Researcher: The target is a bacterial DUF736 domain-containing protein: MATIGTFTADKDGFTGTLRTLTLNVKAKLVPNDKGDNEHAPDFRVQAAGYDIGAAWRKVSKAERLYISVTLDDPSFPATVYARLIEEEGGTHNLIWSRSKPQVA

The starting binder is this nanobody: EVQLVESGGGVVQPGGSLRLSCAASGFTLGLHPMYWYRQAAGIERELIASIILVDHIKYVDSVKGRFTISRDNSENTMYLQMNSLRAEDTGLYYCASSRSLLYTGPRSRIKYWGQGTLVTVSS

Structure prediction before any mutation:
């Protein structure tokens, strides 16, 4: 697993940076108008004016709230799965994993 | 600016019911962990219910089975349905939020409070 971004919470969303060996872009998680559909994403992920993913609020087995993030863009060789987690002090880290997270 | 406004309090006999409302402005209520607290005279505020997600709602034992938390995202409003009210439920009821999108558990810090709505249960 690797940290691929750092974000700050703002109002109803997050703003930060995606950083991998080949990426260094500003990104944000913006609220999604999901209406009555509880399975729709809570956030859209945006970078450089493009929608590059979606995100859902989840509760872990340790009863901690996190955000499950899926990034998918034509420039990616495969879908990117990550978790946005709040660290002590209010920093939010986007943690990448090679395995698809379990969908609740 | 964030505001939380409670309403729906009143005087009711033991065994009665009330529904409290918490209208939020300045943020989207459905994206944040939300809480109900109550305060009896001379006692510190106590947490009685929380909603983290629609499928992750918790109650303290003293209200479990009698109180139900819910929300209406289109109205940006949270509710507390209180049934089978008892004299010990008398107090000032507050809705609350830390506005921390991801923080839950024992380190929760409440940053925003409503003014409170008074519930009096008397025979």
């Amino acid at each position: 697993m690797a940290t691929i971004g750092t974000f700050t919470a703002d109002k109803d969303g997050f703003t930060g940076t995606l950083r991998t060996l080949t990426l260094n872009v500003k990104a944000k998680l913006v609220p999604n108008d999901k209406g009555d559909n509880e399975h729709a994403p809570d956030f859209r992920v945006q970078a450089a004016g493009y929608d590059i993913g979606a995100a859902w609020r989840k509760v872990s087995k340790a009863e901690r709230l996190y955000i499950s993030v899926t990034l998918d863009d034509p420039s990616f060789p495969a879908t990117v799965y990550a978790r946005l987690i709040e660290e002590e002090g209010g920093t939010h880290n986007l943690i990448w994993s090679r395995s698809k997270p379990q969908v609740a | 600016e964030v505001q939380l406004v409670e309403s729906g309090g009143g005087v009711v006999q033991p065994g009665g019911s009330l529904r409290l409302s918490c209208a939020a402005s300045g943020f989207t209520l459905g994206l944040h962990p939300m809480y109900w607290y109550r305060q009896a005279a001379g006692i510190e505020r106590e947490l009685i219910a929380s909603i983290i997600l629609v499928d992750h709602i918790k109650y303290v034992d003293s209200v479990k089975g009698r109180f139900t938390i819910s929300r209406d995202n289109s109205e940006n409003t949270m509710y507390l349905q209180m049934n089978s009210l008892r004299a010990e439920d008398t107090g000032l009821y507050y809705c609350a939020s830390s506005r921390s999108l991801l923080y839950t558990g024992p380190r929760s810090r409440i940053k925003y409070w409503g003014q409170g709505t008074l519930v009096t249960v008397s025979s």

Where do they meet?

Modeller: All structures and outcomes here are a model's predictions, plausible but untested by experiment. Numbering is sequential along each chain, with no antibody scheme. The site is mostly strands, with a loop carrying target K11 and D12. The binder's CDR1 loop meets target D12 and P31, CDR2 lies along target R57 to V59 and L65, and CDR3 reaches target F14, L65 and E86. Each trial is compared with the parent sequence, the best design so far.

Researcher: Binder L101 in CDR3 rests against target D12, G13 and F14. What does L to Y at position 101 do?

Modeller: It underperforms in silico. The tyrosine contacts target F14 and L65, while binder P33 loses target L65 and binder L102 loses target F14 and I85. The larger ring probably crowds its neighbours.

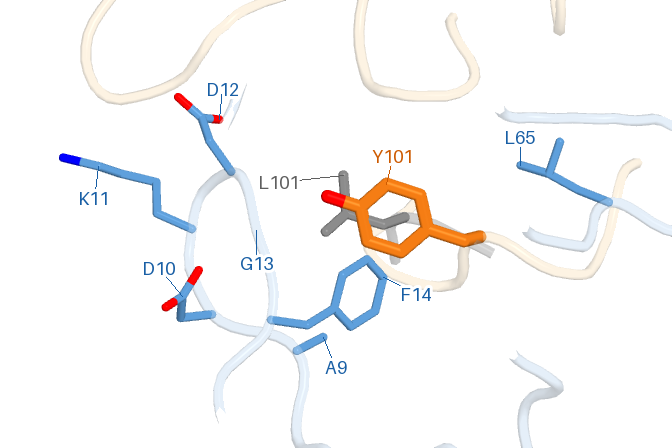
L to Y at position 101, with the old side chain gray, the new one orange, and target residues including D12, F14 and L65 blue. Dashes in these pictures mark polar contacts in a single prediction; the text counts only contacts that most of the models share.

Researcher: In CDR1, L31 sits against target D12 and P31. What about L to Y at position 31?

Modeller: Predicted binding is sharply reduced, and the binder can no longer be placed reliably. A space that suits leucine may be too tight for a rigid aromatic ring.

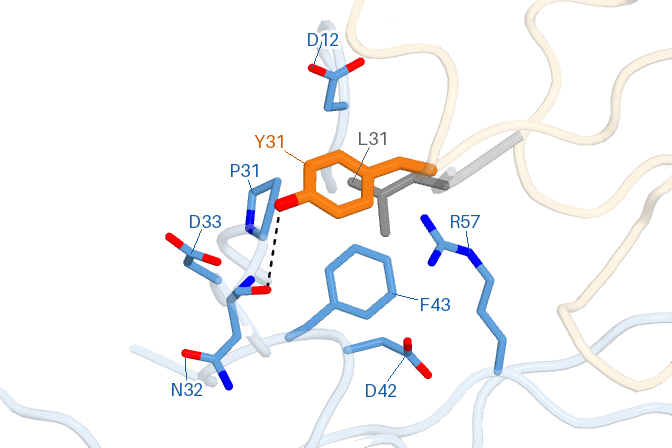
L to Y at position 31, near target D12, P31 and F43.

Researcher: Binder L102 touches target F14, L65, Y66, I67, I85, E86 and H92. How does L to H at position 102 fare?

Modeller: It underperforms by a wide margin in silico, with no dependable pose. Much of that patch is hydrophobic, so burying a polar imidazole there is probably costly.

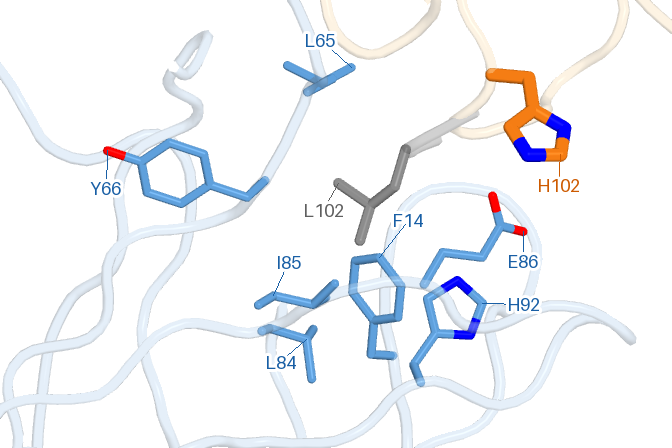
L to H at position 102, laid onto the parent's pose beside target F14, L65 and H92.

Researcher: And I to T at position 52, where the CDR2 isoleucine leans on target L65?

Modeller: Predicted binding is greatly reduced, and the arrangement of the complex becomes uncertain. Threonine keeps the branched shape but is smaller and carries a hydroxyl, which likely makes it a poor partner for leucine.

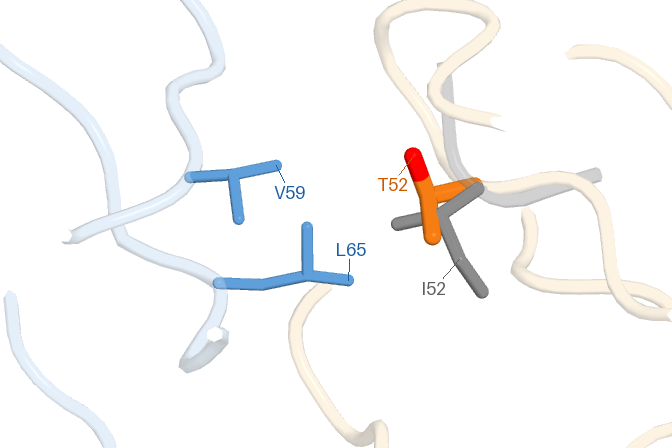
I to T at position 52, with target V59 and L65.

Researcher: What happens with L to R at position 31, replacing the leucine against target D12 and P31?

Modeller: The variant underperforms in silico and has no trustworthy pose. Arginine might be expected to pair with target D12, but compact nonpolar packing seems to count for more here.

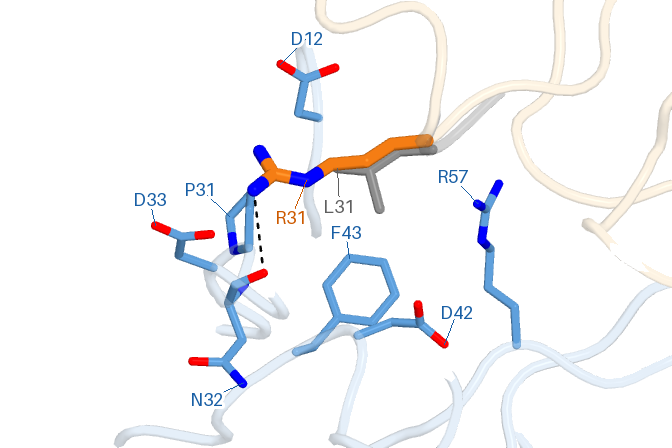
L to R at position 31, among target D12, P31, D42 and R57.

Researcher: How about L to V at position 101, shortening the side chain that meets target D12, G13 and F14?

Modeller: Predicted binding is essentially unchanged, so the parent sequence stays. Valine keeps only the contact with target F14, suggesting that the other two contribute little.

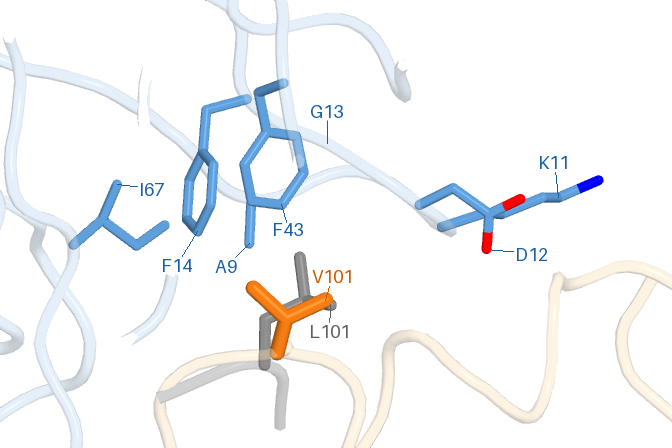
L to V at position 101, beside target D12, G13 and F14.

Researcher: Binder T28 hydrogen bonds to target D12 through both backbone and side chain. What follows from T to P at position 28?

Modeller: A large reduction in predicted binding, with no settled placement. Proline has neither a backbone NH nor a hydroxyl, so it presumably forfeits both bonds to the carboxylate, and it may also bend CDR1.

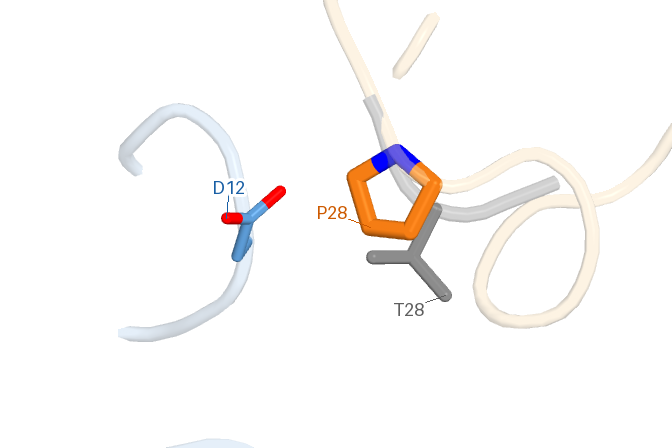
T to P at position 28, next to target D12.

Researcher: L to S at position 101 puts a small polar residue where leucine meets target D12, G13 and F14. Does that matter?

Modeller: It performs about as well as the parent sequence in silico and is not kept. Serine only grazes target F14, F43, R57 and L65, while binder I52 gains a backbone hydrogen bond to target R57. In this parent, the position seems to tolerate shrinking better than enlarging.

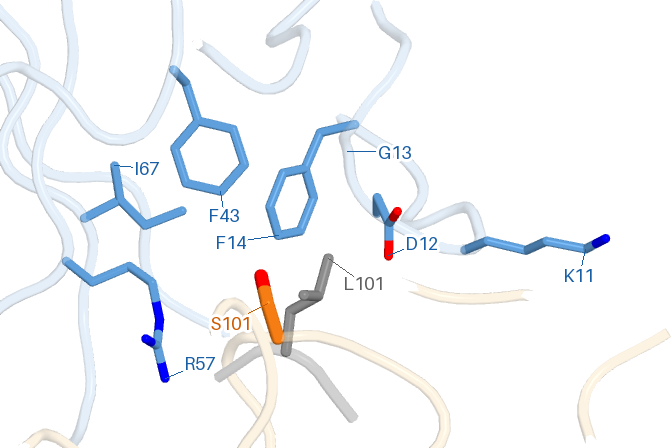
L to S at position 101, with target F14, F43 and R57.

Researcher: Binder L53 lies across target R57, K58, V59 and L65. What does L to D at position 53 give?

Modeller: Strongly reduced predicted binding, and no credible pose. Despite the basic residues nearby, this spot probably calls for nonpolar contact with the strand, which a short, charged aspartate cannot supply.

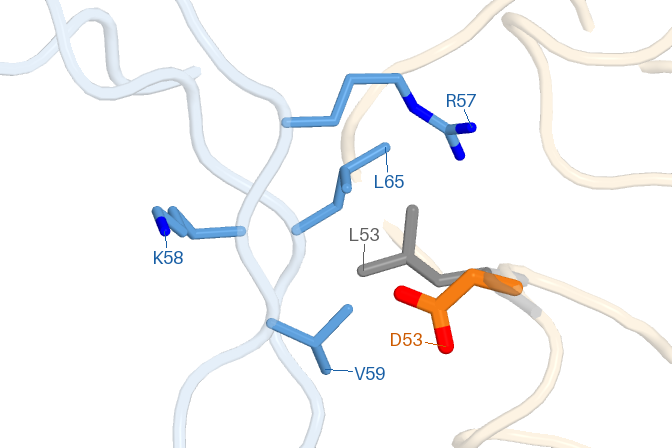
L to D at position 53, facing target R57, K58, V59 and L65.

Researcher: And L to I at position 53, starting from those same four contacts?

Modeller: This outperforms the parent sequence in silico and replaces it. Isoleucine keeps target R57, K58 and V59 but gives up L65, and binder I52 gains a backbone hydrogen bond to target R57. Branching near the backbone may favor an extended shape against the target strand. The bond alone is an incomplete explanation, since it also appears with serine at 101 without benefit.

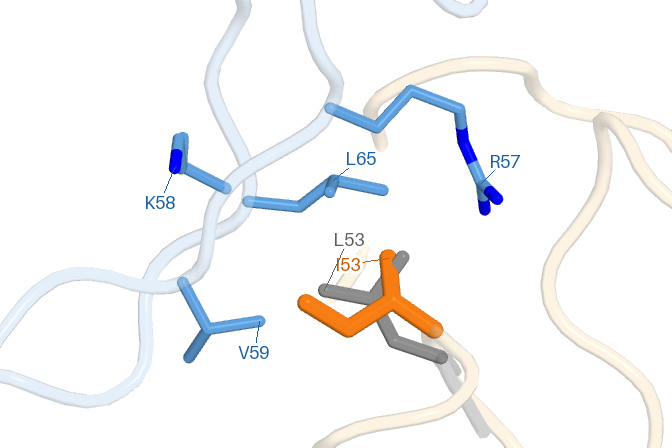
L to I at position 53, facing target R57, K58, V59 and L65.

Researcher: R107 in CDR3 has no consistent contact with the target. What about R to I at position 107?

Modeller: Predicted binding is about the same, and arginine stays. Isoleucine makes no lasting contact either, which likely explains why losing the charge matters so little.

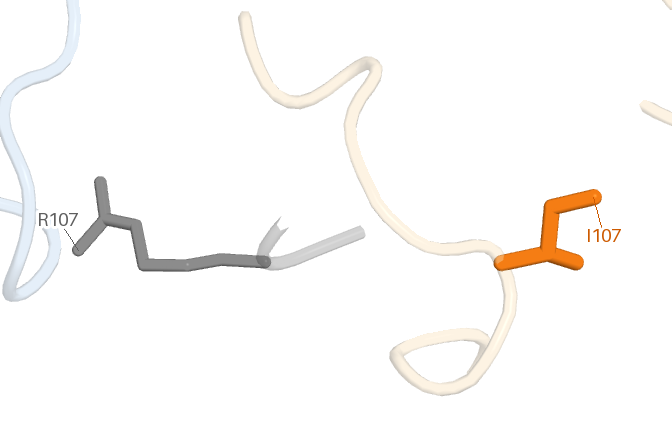
R to I at position 107, with the old binder laid onto the new pose and no target residue close enough to draw.

Researcher: Binder G26 just brushes target K11. How does G to K at position 26 turn out?

Modeller: It underperforms in silico. The new lysine finds no stable partner. Repulsion from target K11 or the loss of glycine's flexibility could be responsible, but the contacts do not settle it.

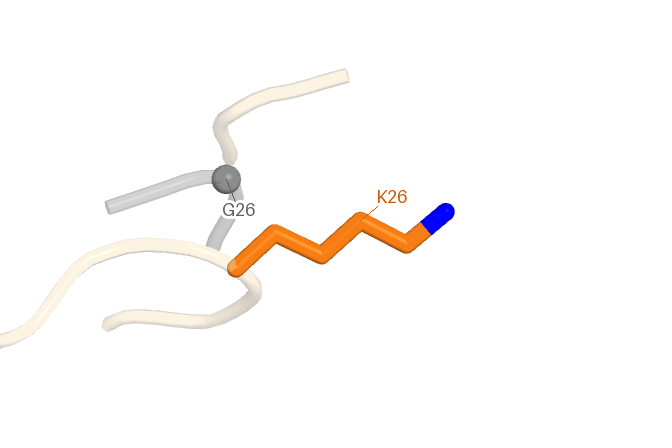
G to K at position 26, with no target residue within drawing range.

Researcher: What of T to S at position 28, where threonine makes two hydrogen bonds to target D12?

Modeller: Predicted binding is effectively unchanged, and the substitution is not carried forward. Serine preserves both bonds. Taken with the proline trial, this suggests that the backbone NH and hydroxyl matter, while threonine's methyl is dispensable.

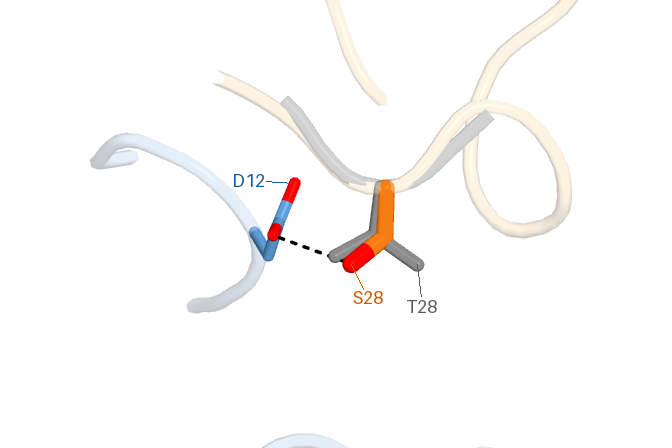
T to S at position 28, next to target D12.

Researcher: Binder I52 now has a backbone bond to target R57 as well as its contact with target L65. What does I to A at position 52 do?

Modeller: It underperforms heavily in silico, leaving the pose unresolved. Alanine could still make a backbone bond, so the likely loss, as with threonine, is hydrophobic bulk against target L65.

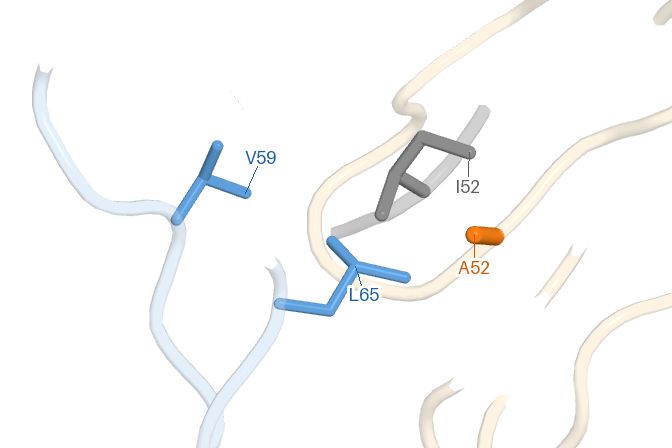
I to A at position 52, with target V59 and L65.

Researcher: R99 in CDR3 makes only glancing contact with target K11. And R to L at position 99?

Modeller: Predicted binding is improved, and this becomes the parent sequence. Leucine itself still only skims target K11, but binder G26 gains a backbone hydrogen bond to that lysine and binder F27 now rests against it. Removing a nearby positive charge may let the target loop settle against CDR1.

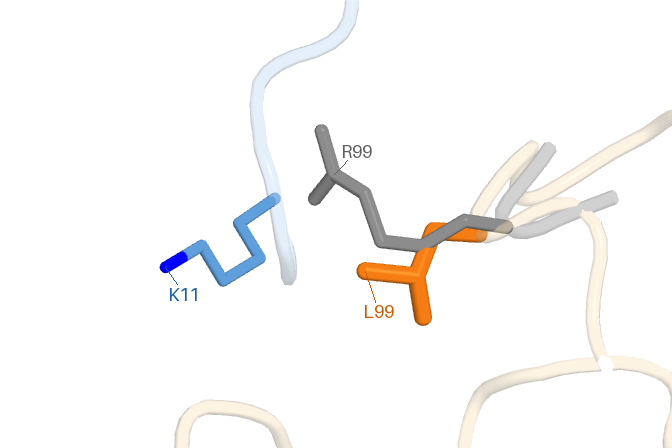
R to L at position 99, near target K11.

Researcher: In this parent, binder L31 contacts target D12, P31 and F43, with a backbone bond to target R57. How does L to R at position 31 behave here?

Modeller: Predicted binding is greatly reduced. Arginine retains target P31 and the backbone bond, but binder T28 loses both bonds to target D12, and binder F27 leaves target K11. The long, charged side chain appears to dislodge CDR1 from the target loop.

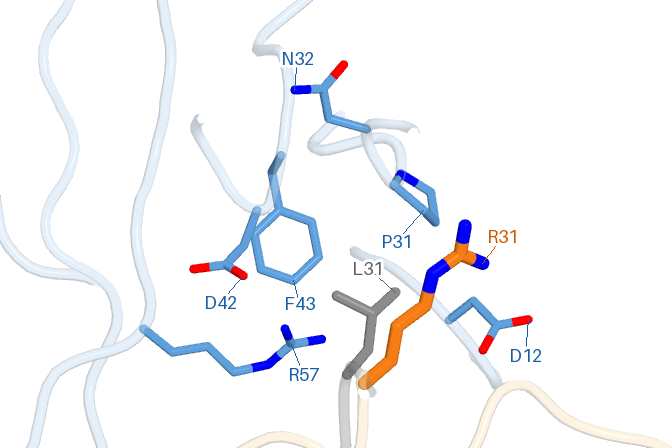
L to R at position 31, among target D12, P31, F43 and R57.

Researcher: Binder H32 hydrogen bonds to target D12 and the backbone of target K11. What comes of H to D at position 32?

Modeller: In silico it falls far short of the parent sequence, and no reliable complex emerges. Aspartate probably removes a hydrogen bond donor while setting a negative charge against target D12.

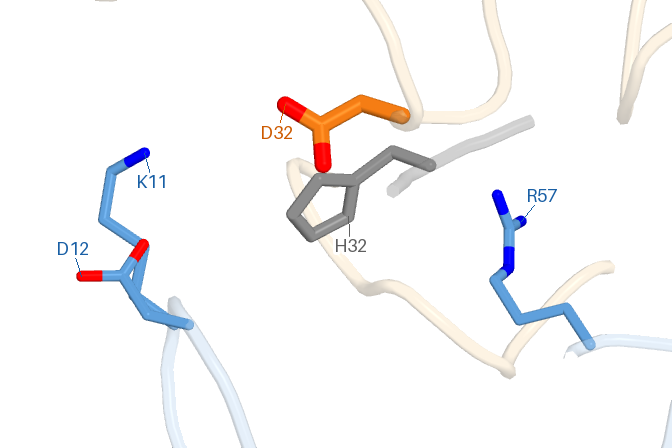
H to D at position 32, beside target K11, D12 and R57.

Researcher: Binder G30 has a backbone hydrogen bond to target R57. What about G to Q at position 30?

Modeller: There is no appreciable change in predicted binding, so glycine stays. The backbone bond persists, and the added side chain seems to be accommodated without contributing.

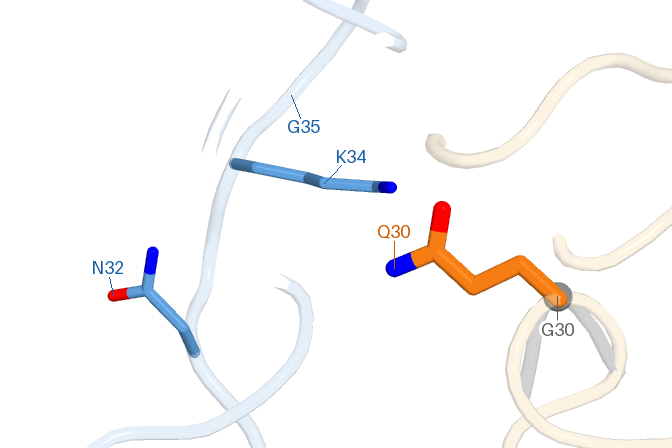
G to Q at position 30, near target N32, K34 and G35.

Researcher: Binder P33 rests on target L65. What is the effect of P to V at position 33?

Modeller: The variant outperforms the parent sequence in silico and is carried forward. Valine only lightly touches target R57 and L65. Elsewhere, binder L99 now packs against target K11, binder S100 regains a hydrogen bond to target E86 seen in the starting design, and binder L101 trades target D12 and G13 for L65. Binder G30 loses its bond to target R57. The benefit is probably indirect, with the removal of proline letting the loops reseat.

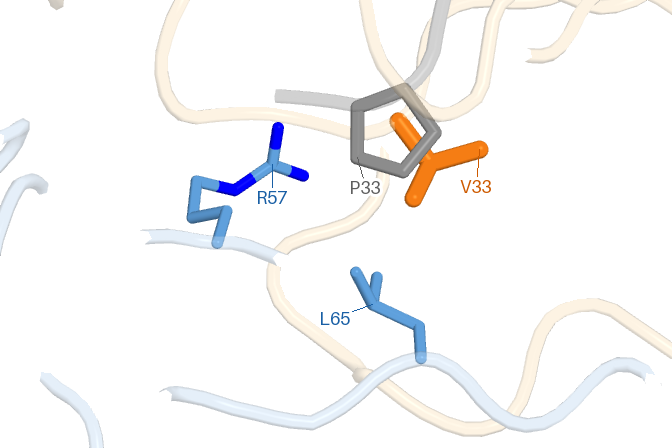
P to V at position 33, with target R57 and L65.

Researcher: Which design comes out best overall?

Modeller: The one combining L to I at position 53, R to L at position 99 and P to V at position 33. It far outperforms the start in silico, and its interface is confidently predicted. Its sequence is: EVQLVESGGGVVQPGGSLRLSCAASGFTLGLHVMYWYRQAAGIERELIASIIIVDHIKYVDSVKGRFTISRDNSENTMYLQMNSLRAEDTGLYYCASSLSLLYTGPRSRIKYWGQGTLVTVSS

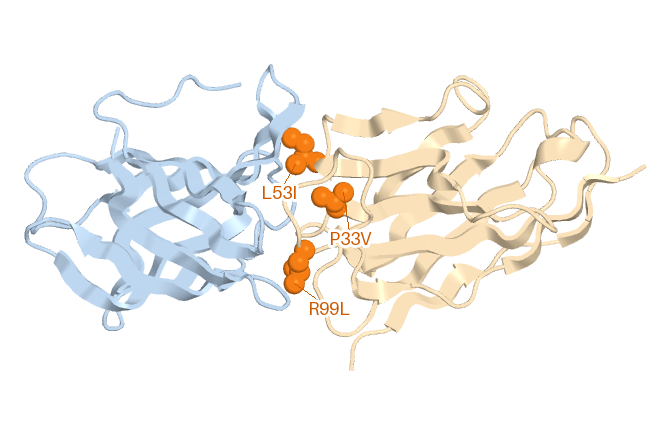
The whole final complex, with the target pale blue, the binder pale orange and side chains that differ from the start as orange spheres.

Researcher: What does this target want from a binder?

Modeller: The predictions favor a CDR1 that grips the target's K11 and D12 loop, with threonine or serine at binder position 28 and histidine at 32. Leucine at 31 fits against target P31, D42 and F43, and leucine is preferred to arginine at 99, beside target K11.

In CDR2 they favor isoleucines at 52 and 53, covering target L65 and the R57 to V59 strand, with binder H56 and K58 as polar partners for target E63. Nearby, valine is preferred to proline at binder position 33.

CDR3 appears to need a leucine on the patch around target L65, I67 and H92. Binder L102 fills that role at the start and L101 in the final design, so the earlier tolerance for small residues at 101 may not carry over. Binder S100 and Y103 add hydrogen bonds to target E86 and E63, respectively.

The substitutions to avoid, by these predictions, are lysine at 26, proline at 28, tyrosine or arginine at 31, aspartate at 32 or 53, and smaller side chains at 52, along with tyrosine at 101 and histidine at 102, at least in the starting arrangement.